# Redesigning a Helical Minibinder Against a DUF7007 Domain-Containing Protein

The target is a DUF7007 domain-containing protein from *Rhizobium*.

Target sequence: MAVIYADGIVFHMTSGHGGLHLSADRNTKVHPLLRKDTPWYEEDCEWTIVAVTFPDLFTAYERSMAEKTVRNIWPYAWEMIHGCVLAEGESWAKDRRAFD

Starting binder sequence: SRRKRLEYLYYAFEGFLESVQSIYQAVQKLLEKKLEAAAGNPEEAQKYKRQIIRLRMLFKTLIRDKIFEFELAVRKL

Backbone model:
């Protein structure tokens, strides 16, 4: 199954696996600290990178979830992009490193 | 005790996963039936395909977020 989200953004799905495929032009719009070195953004969390890059293609709820997910998984990228420091409880990956 | 608290966390986590998976599977099955019924209407079929995909992404992200919460809770014990 394939569903066109927009020009250059297509979701592809098999029975057990799926993801968003970005054209080269679309992929260059993704911030370098979040950009994959393939055109594929997995459905289980990496779609949130696409959602924060092209928010007009997603609902307000999806955008809110995507921002939370990017902070949770890629806190360094988030901090560098937004010029901030994430506090305790704001990022799973950052909080987990503090336990290490 | 620490072990008793860990057992409660596992029990609650498993209960949440079972409930959310059951709801997700029921809604996805319903949407798949609606998609099949829309076979002669490309615009309507595209609508249900988008809903199936969006629900799937949201469900998987919700589960991952819950796993994150559980893992941190265990580490804090």
């Amino acid at each position: 199954m394939a569903v066109i989200y927009a020009d250059g953004i297509v979701f592809h799905m098999t029975s057990g696996h799926g993801g968003l495929h970005l054209s080269a032009d679309r992929n260059t719009k993704v911030h370098p600290l979040l950009r994959k070195d393939t055109p594929w953004y997995e459905e289980d969390c990496e779609w949130t990178i696409v959602a924060v890059t092209f928010p007009d293609l997603f609902t307000a709820y999806e955008r809110s979830m995507a921002e939370k997910t990017v902070r949770n998984i890629w806190p360094y990228a988030w901090e560098m992009i937004h010029g901030c420091v994430l506090a305790e409880g704001e990022s799973w990956a950052k909080d987990r490193r503090a336990f290490d | 005790s620490r072990r008793k608290r860990l057992e409660y966390l596992y029990y609650a986590f498993e209960g949440f996963l079972e409930s959310v998976q059951s709801i997700y599977q029921a809604v996805q099955k319903l949407l798949e039936k609606k998609l099949e019924a829309a076979a002669g209407n490309p615009e309507e079929a595209q609508k249900y395909k988008r809903q199936i995909i969006r629900l799937r992404m949201l469900f998987k992200t919700l589960i991952r977020d819950k796993i994150f919460e559980f893992e941190l809770a265990v580490r804090k014990l």

Every structure and every statement about binding here comes from computation; nothing was measured at the bench.

## 1. Ile52→Leu

The first change was Ile52→Leu, on the binder's second helix. In the parent sequence, here the starting binder, Ile52 sat at the margin of the interface and made only slight contact with target Met13.

Predicted affinity was about the same, so Ile52 stayed. Leu52 had no lasting contact with the target, while the binder's Asp65 gained a salt bridge with target Lys68. Leucine and isoleucine are similar in size and greasiness, and the position lay at the edge, which probably explains the small effect.

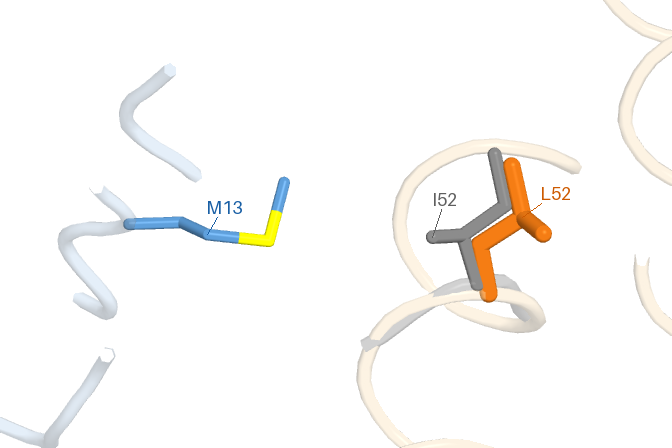
Close-up of Ile52→Leu near target Met13, with the old side chain in gray, the new one in orange and the target residue in blue. These views use one predicted model apiece and draw its polar contacts as dashes; the text goes by what most predictions agree on, which may be fewer bonds.

## 2. Arg64→Asp

This change reversed a charge. Arg64, further along the same binder helix, formed a salt bridge with target Asp44 and lay against target Cys45, both in a loop of the target. The design put aspartate there.

The modelled interaction got weaker, and Arg64 was kept. Asp64 retained only a faint contact with Asp44. Elsewhere, binder Arg54 reached target Tyr5, Lys60 formed a salt bridge with Asp44, and Asp65 hydrogen-bonded to target Asn72, but these gains did not rescue the prediction. The likely reason is charge: an acid facing Asp44 repels where arginine attracted.

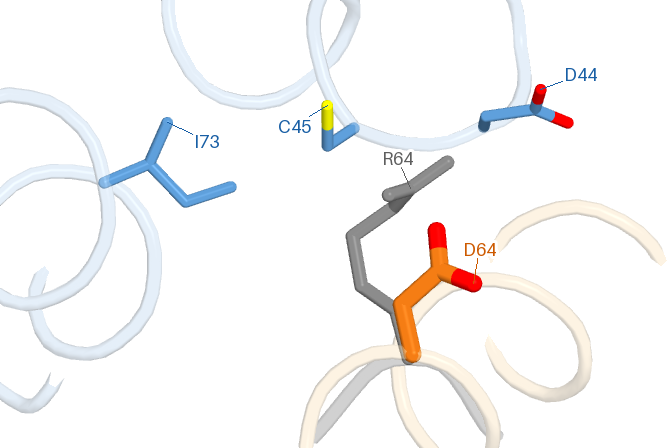
Close-up of Arg64→Asp, with target residues Asp44, Cys45 and Ile73.

## 3. Phe68→Leu

Phe68 of the binder rested on target Asn72, Ile73 and Trp92, a largely hydrophobic patch formed by two target helices. The change replaced its aromatic ring with the smaller, still greasy leucine.

The design ranked level with the parent sequence, which therefore did not change. Leu68 kept its contacts with Ile73 and Trp92 but lost Asn72, and binder Arg75 came away from target Phe99. Leucine's hydrophobic character was probably enough to hold the core of this patch.

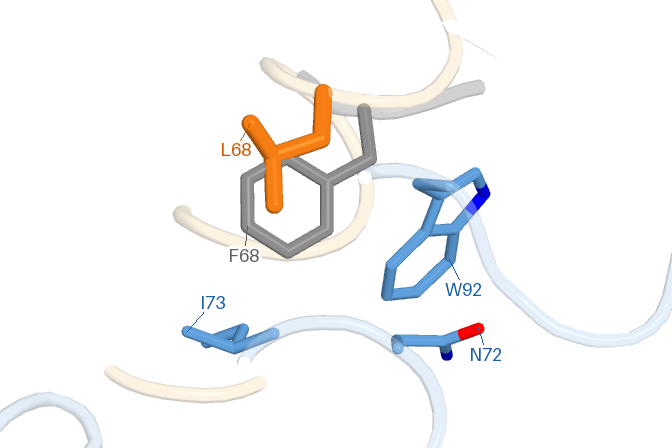
Close-up of Phe68→Leu, with target residues Asn72, Ile73 and Trp92.

## 4. Glu71→Gln

Glu71 sat one helical turn after Arg64 and Phe68, near the target helix that carries Trp92 and Arg96. It made only a slight contact with Trp92. Glutamine has nearly the same size but no charge.

Predicted affinity barely moved, and Glu71 was retained. Gln71 touched Arg96 lightly instead of Trp92. Around it, binder Asp65 and Glu69 moved onto Trp92 and Arg54 onto target Tyr5, while Leu72 left Trp92. Since neither side chain engaged the target firmly, losing the charge probably mattered little.

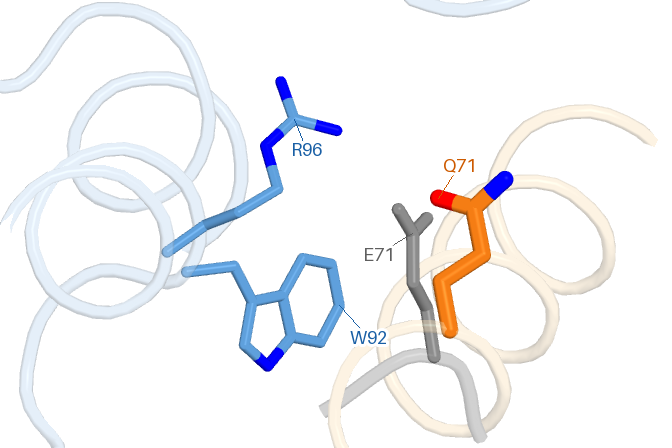
Close-up of Glu71→Gln, with target residues Trp92 and Arg96.

## 5. Glu71→Asp

The same position was changed again, this time to aspartate, which keeps the negative charge of Glu71 on a shorter side chain. The starting point was the same slight contact with target Trp92.

This design ranked far better, and Asp71 was carried forward into the parent sequence. The new side chain formed a hydrogen bond with Trp92. Binder Lys60 also gained a salt bridge with target Asp44, while Arg56 lost some of its contact with target Glu43. The shorter acid seems to suit the space beside Trp92, although one hydrogen bond may not account for the whole of so large a shift.

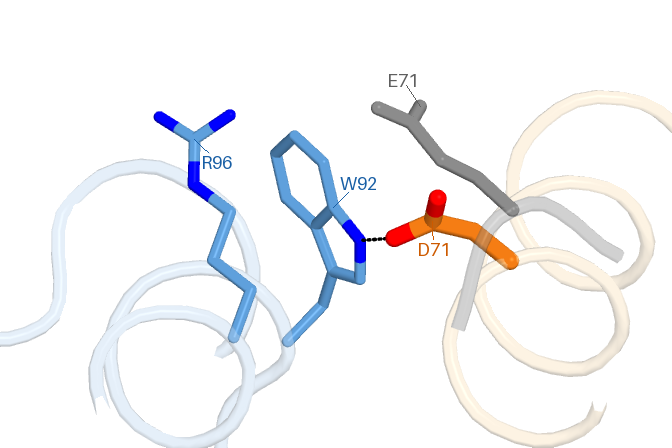
Close-up of Glu71→Asp, with target residues Trp92 and Arg96.

## 6. Phe68→Met

With Asp71 in place, Phe68 still covered target Asn72, Ile73 and Trp92. Methionine offered a flexible, unbranched hydrophobic side chain instead of a ring.

The prediction gave no clear preference, so Phe68 remained. Met68 touched the same three target residues. Nearby, binder Arg56 regained contact with target Glu43, and the salt bridge to Asp44 passed from Lys60 to Arg64. As with leucine, hydrophobic bulk appeared to matter more here than aromaticity.

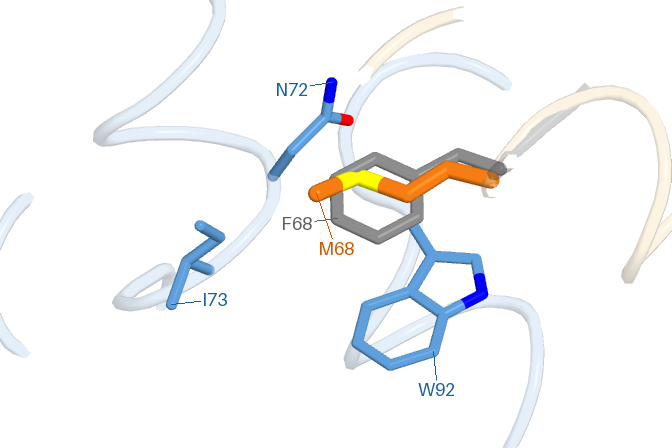
Close-up of Phe68→Met, with target residues Asn72, Ile73 and Trp92.

## 7. Leu72→Met

Leu72, next to Asp71 on the binder helix, nestled against target Trp92, Asp95 and Arg96, all on one target helix. The change to methionine kept the side chain hydrophobic but altered its shape.

The design ranked worse than the parent sequence, and Leu72 stayed. Met72 still met Trp92 and Asp95 but no longer Arg96. Leucine's more compact shape may fit this spot better, though the loss of one contact is a modest explanation.

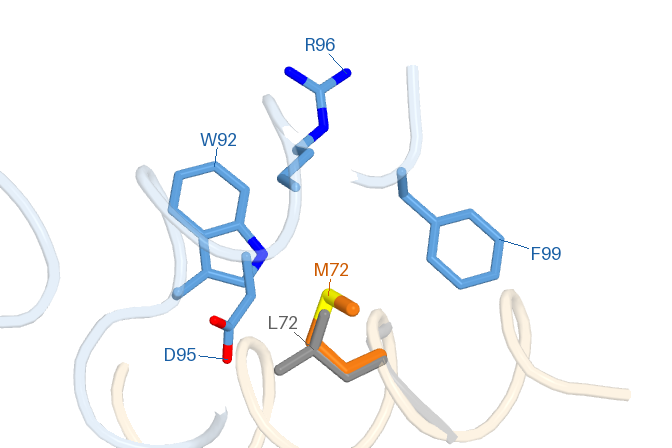
Close-up of Leu72→Met, with target residues Trp92, Asp95, Arg96 and Phe99.

## 8. Phe68→Leu, now beside Asp71

This change had been tried when residue 71 was still glutamate. Here it was made in the parent sequence carrying Asp71, where Phe68 again contacted target Asn72, Ile73 and Trp92.

Once more the predicted affinity was practically unchanged, and phenylalanine was kept. Leu68 held Asn72 and Trp92 but let go of Ile73, whereas in the earlier background it had lost Asn72. Either way, a smaller hydrophobic residue seemed to be tolerated.

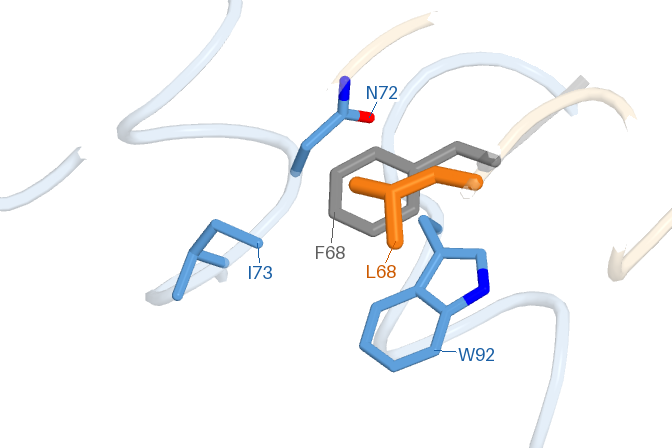
Close-up of Phe68→Leu in the Asp71 background, with target residues Asn72, Ile73 and Trp92.

## 9. Ile53→Leu

Ile53 lay near the start of the contacting stretch of the binder helix, against Met1, Val3 and Phe11 on the target's strands. Leucine has the same number of carbons, branched one position further out.

The two versions could not be separated by rank, and Ile53 stayed. Leu53 kept Val3 and Phe11 and exchanged Met1 for Met13. Binder Lys49 touched Val3, and Arg54 gave up a hydrogen bond to the backbone of target Leu57 for one to Tyr5. One greasy contact replacing another probably left the balance intact.

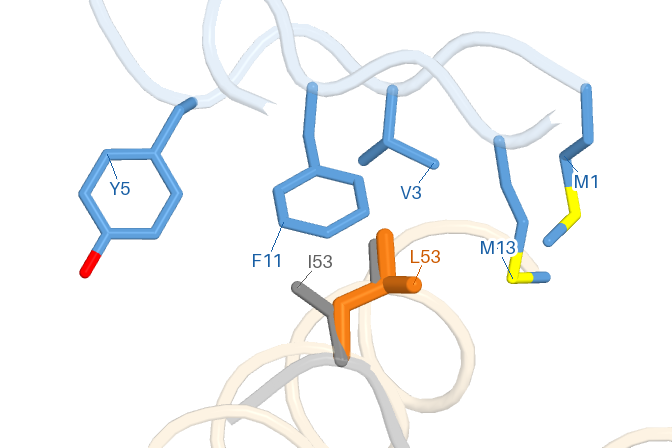
Close-up of Ile53→Leu, with target residues Met1, Val3, Tyr5, Phe11 and Met13.

## 10. Arg56→Val

Arg56 served two neighbors on the target: its side chain lay along Met13 and formed a salt bridge with Glu43. Valine could offer only a short hydrophobic surface.

Predicted affinity stayed about where it was, so the parent sequence kept arginine. Val56 still touched Met13, but the salt bridge with Glu43 was gone, and so was the one between binder Lys60 and target Asp44. The retained hydrophobic contact may have offset the lost charge pairing; the contacts alone do not settle it.

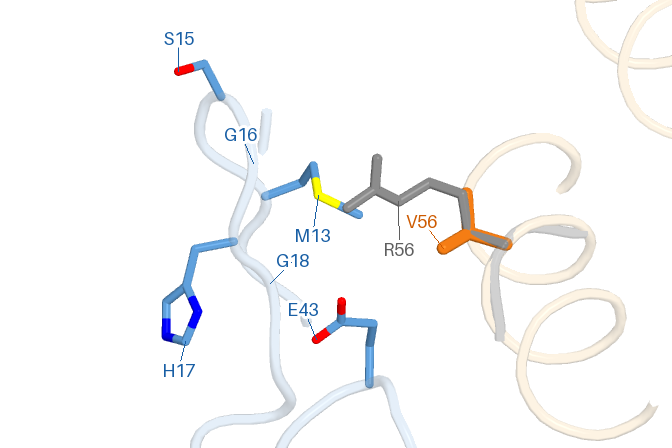
Close-up of Arg56→Val, with target residues Met13, Ser15, Gly16, His17, Gly18 and Glu43.

## 11. Lys60→Met

Lys60 faced the acidic loop of the target and formed salt bridges with both Glu43 and Asp44. Methionine is of similar length but carries no charge.

The modelled interaction weakened, and Lys60 was retained. Met60 still lay against both acids but could not pair with them. Binder Arg56 made more contact with Glu43, and Arg64 took up a salt bridge with Asp44, evidently without making up the difference. The missing positive charge is the likely cause.

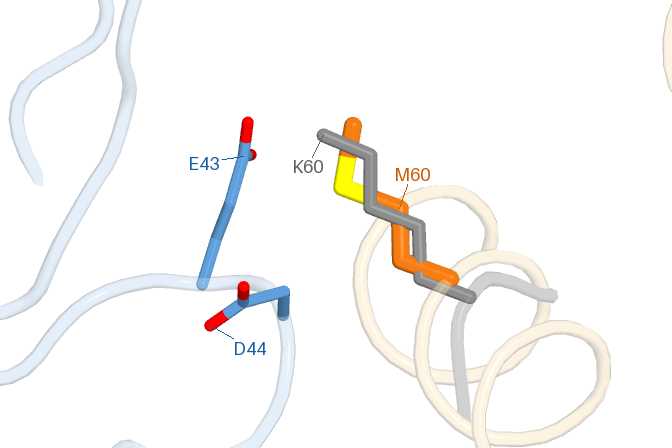
Close-up of Lys60→Met, with target residues Glu43 and Asp44.

## 12. Arg75→Lys

Near the end of the binder helix, Arg75 contacted target Arg96 and Phe99. Lysine preserves the positive charge on a slimmer side chain.

Rank was essentially the same, and arginine remained. Lys75 kept Phe99 and lost Arg96. Because Arg96 is itself positively charged, giving up that contact probably cost little.

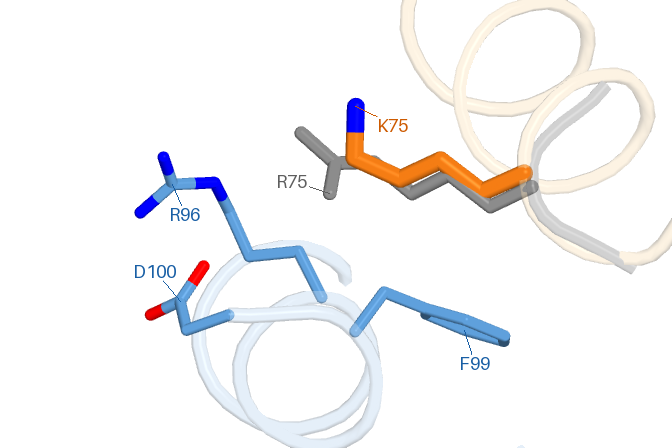
Close-up of Arg75→Lys, with target residues Arg96, Phe99 and Asp100.

## 13. Asp71→Met

The next change returned to position 71, where the binder's aspartate held its hydrogen bond with target Trp92. Methionine is longer, hydrophobic and uncharged.

Predicted affinity fell sharply, and Asp71 was kept. Met71 had no stable contact with the target, and neighboring Phe68 lost Asn72. Binder Thr61 gained a hydrogen bond to the backbone of Asp44 and contact with Thr69, and Arg64 formed a salt bridge with Asp44, yet the design still ranked far lower. Methionine's side chain cannot replace the hydrogen bond aspartate made, which probably accounts for much of the drop.

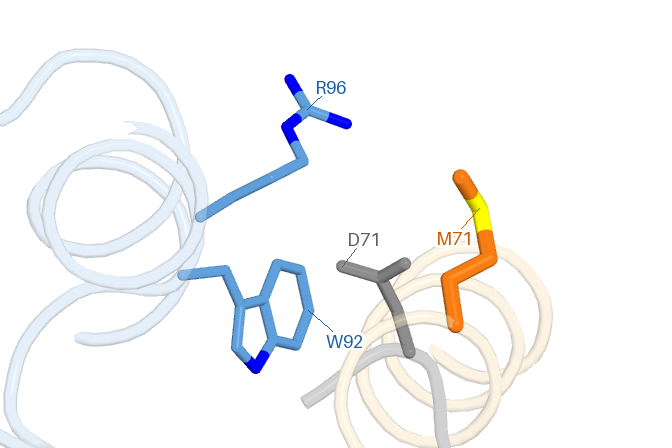
Close-up of Asp71→Met, with target residues Trp92 and Arg96.

## 14. Thr61→Ser

Thr61 sat mid-interface, hydrogen-bonded to target Trp47 and resting against Trp47 and Met65. Serine keeps the hydroxyl but drops a methyl group.

This design ranked better, and Ser61 joined Asp71 in the parent sequence. Ser61 itself touched Trp47 and Met65 only weakly and lost the hydrogen bond. The gains lay elsewhere: binder Arg50 reached target Tyr5 and took over from Arg54 the hydrogen bond to the backbone of Leu57, while Arg64 hydrogen-bonded to Thr69. The smaller side chain may have allowed these adjustments, but serine's own contacts do not explain the improvement.

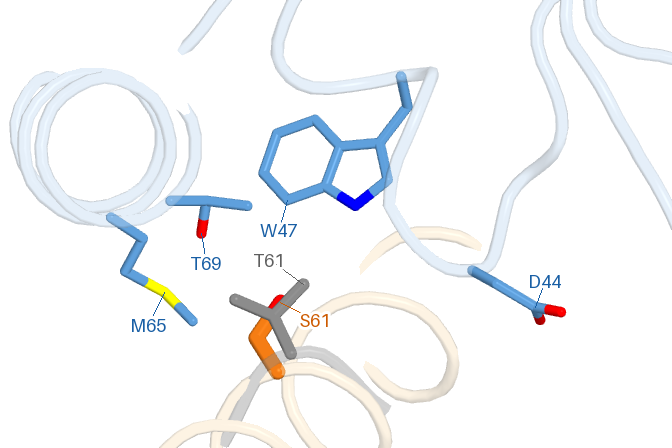
Close-up of Thr61→Ser, with target residues Asp44, Trp47, Met65 and Thr69.

## 15. Lys76→Arg

Lys76, close to the end of the binder, lay against target Phe99. Arginine is also long and positively charged.

The change made no appreciable difference to the prediction, and Lys76 stayed. Arg76 kept the contact with Phe99, while binder Asp65 lost some of its contact with target Lys68. The likeness of the two side chains probably explains the result.

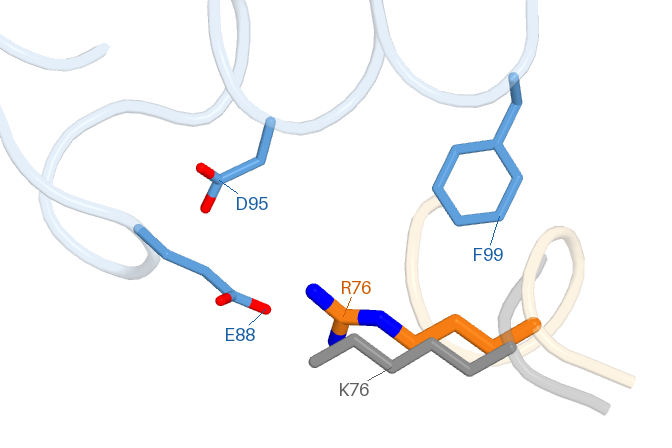
Close-up of Lys76→Arg, with target residues Glu88, Asp95 and Phe99.

## 16. Arg50→His

In the new parent sequence, Arg50 touched target Val3 and Tyr5 and hydrogen-bonded to the backbone of Leu57. Histidine is shorter and has an aromatic ring.

Predicted affinity held steady, and arginine was kept. His50 stayed on Val3 and Tyr5 but lost the hydrogen bond, which binder Arg54 picked up while also touching Tyr5. That handover may be why the change was tolerated.

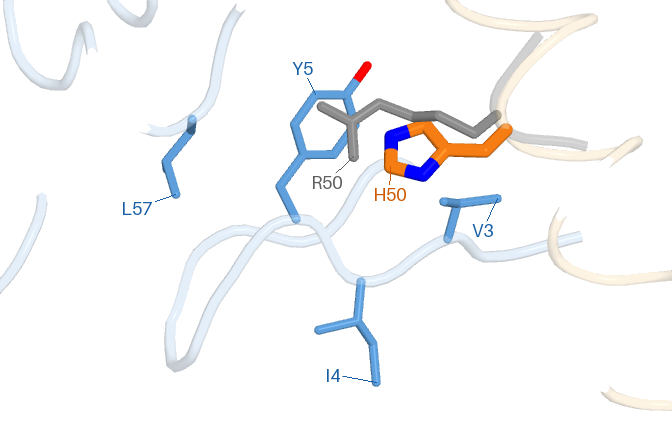
Close-up of Arg50→His, with target residues Val3, Ile4, Tyr5 and Leu57.

## 17. Ile53→Val

Ile53 still covered target Met1, Val3 and Phe11. Valine is the same kind of branched hydrophobic residue, one carbon smaller.

The design ranked on a par with the parent sequence, and Ile53 was retained. Val53 held Val3 and Phe11 but no longer reached Met1, and binder Asp65 again lost some contact with Lys68. The surviving hydrophobic contacts were probably sufficient.

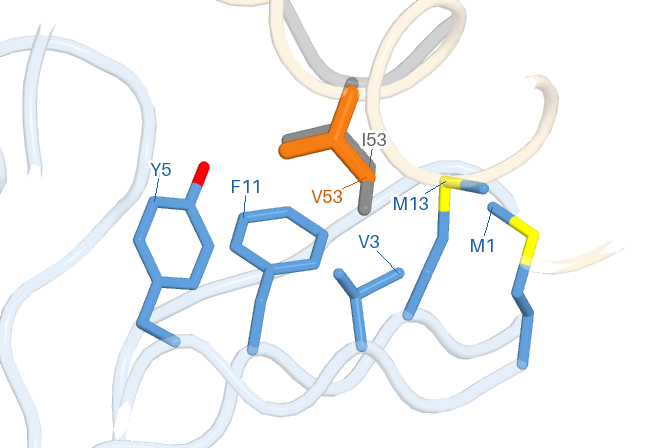
Close-up of Ile53→Val, with target residues Met1, Val3, Tyr5, Phe11 and Met13.

## The best design

The best design carried two changes from the starting binder, Glu71→Asp and Thr61→Ser, and its predicted affinity was far higher than the start's.

Final binder sequence: SRRKRLEYLYYAFEGFLESVQSIYQAVQKLLEKKLEAAAGNPEEAQKYKRQIIRLRMLFKSLIRDKIFEFDLAVRKL

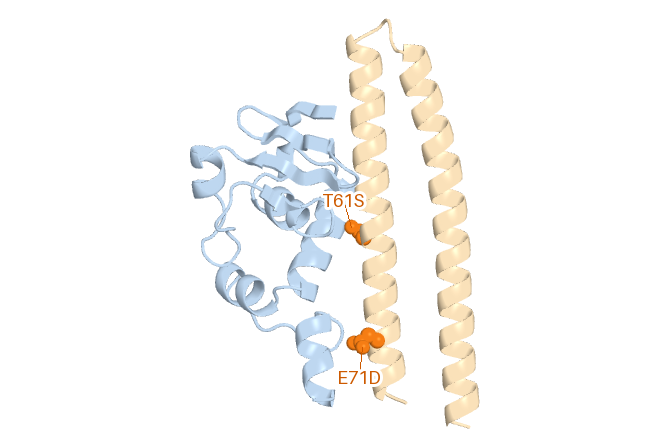
The whole final complex, with the target in pale blue, the binder in pale orange and the side chains that differ from the start as orange spheres.

## What this target wants from a binder

The predictions favor one binder helix that matches its chemistry to successive patches of the target. The clearest preference was at position 71, beside target Trp92. Aspartate, short and acidic, was strongly favored; glutamate and glutamine ranked alike below it, and methionine fell far behind aspartate.

Facing the acidic loop at Glu43 and Asp44, the predictions favor positive charge at positions 60 and 64. Removing it from 60 or reversing it at 64 was unfavorable. Position 56 was more forgiving, since valine did about as well as arginine.

Hydrophobic side chains suit positions 53 and 68. Isoleucine, leucine and valine were interchangeable at 53, against Met1, Val3 and Phe11, as were phenylalanine, leucine and methionine at 68, against Asn72, Ile73 and Trp92. Position 72 was pickier, with leucine preferred to methionine.

At position 61 the small serine was favored over threonine, for reasons its own contacts leave open. Near Phe99, lysine and arginine served equally well at 75 and 76, and at position 50 histidine matched arginine. Binder residues Lys49, Arg54, Met57 and Leu58 also met the target but were never varied, so their importance remains untested.

The main things to avoid, as far as the predictions go, are an acid facing Asp44, an uncharged residue in place of Lys60, and a long hydrophobic side chain where Asp71 meets Trp92.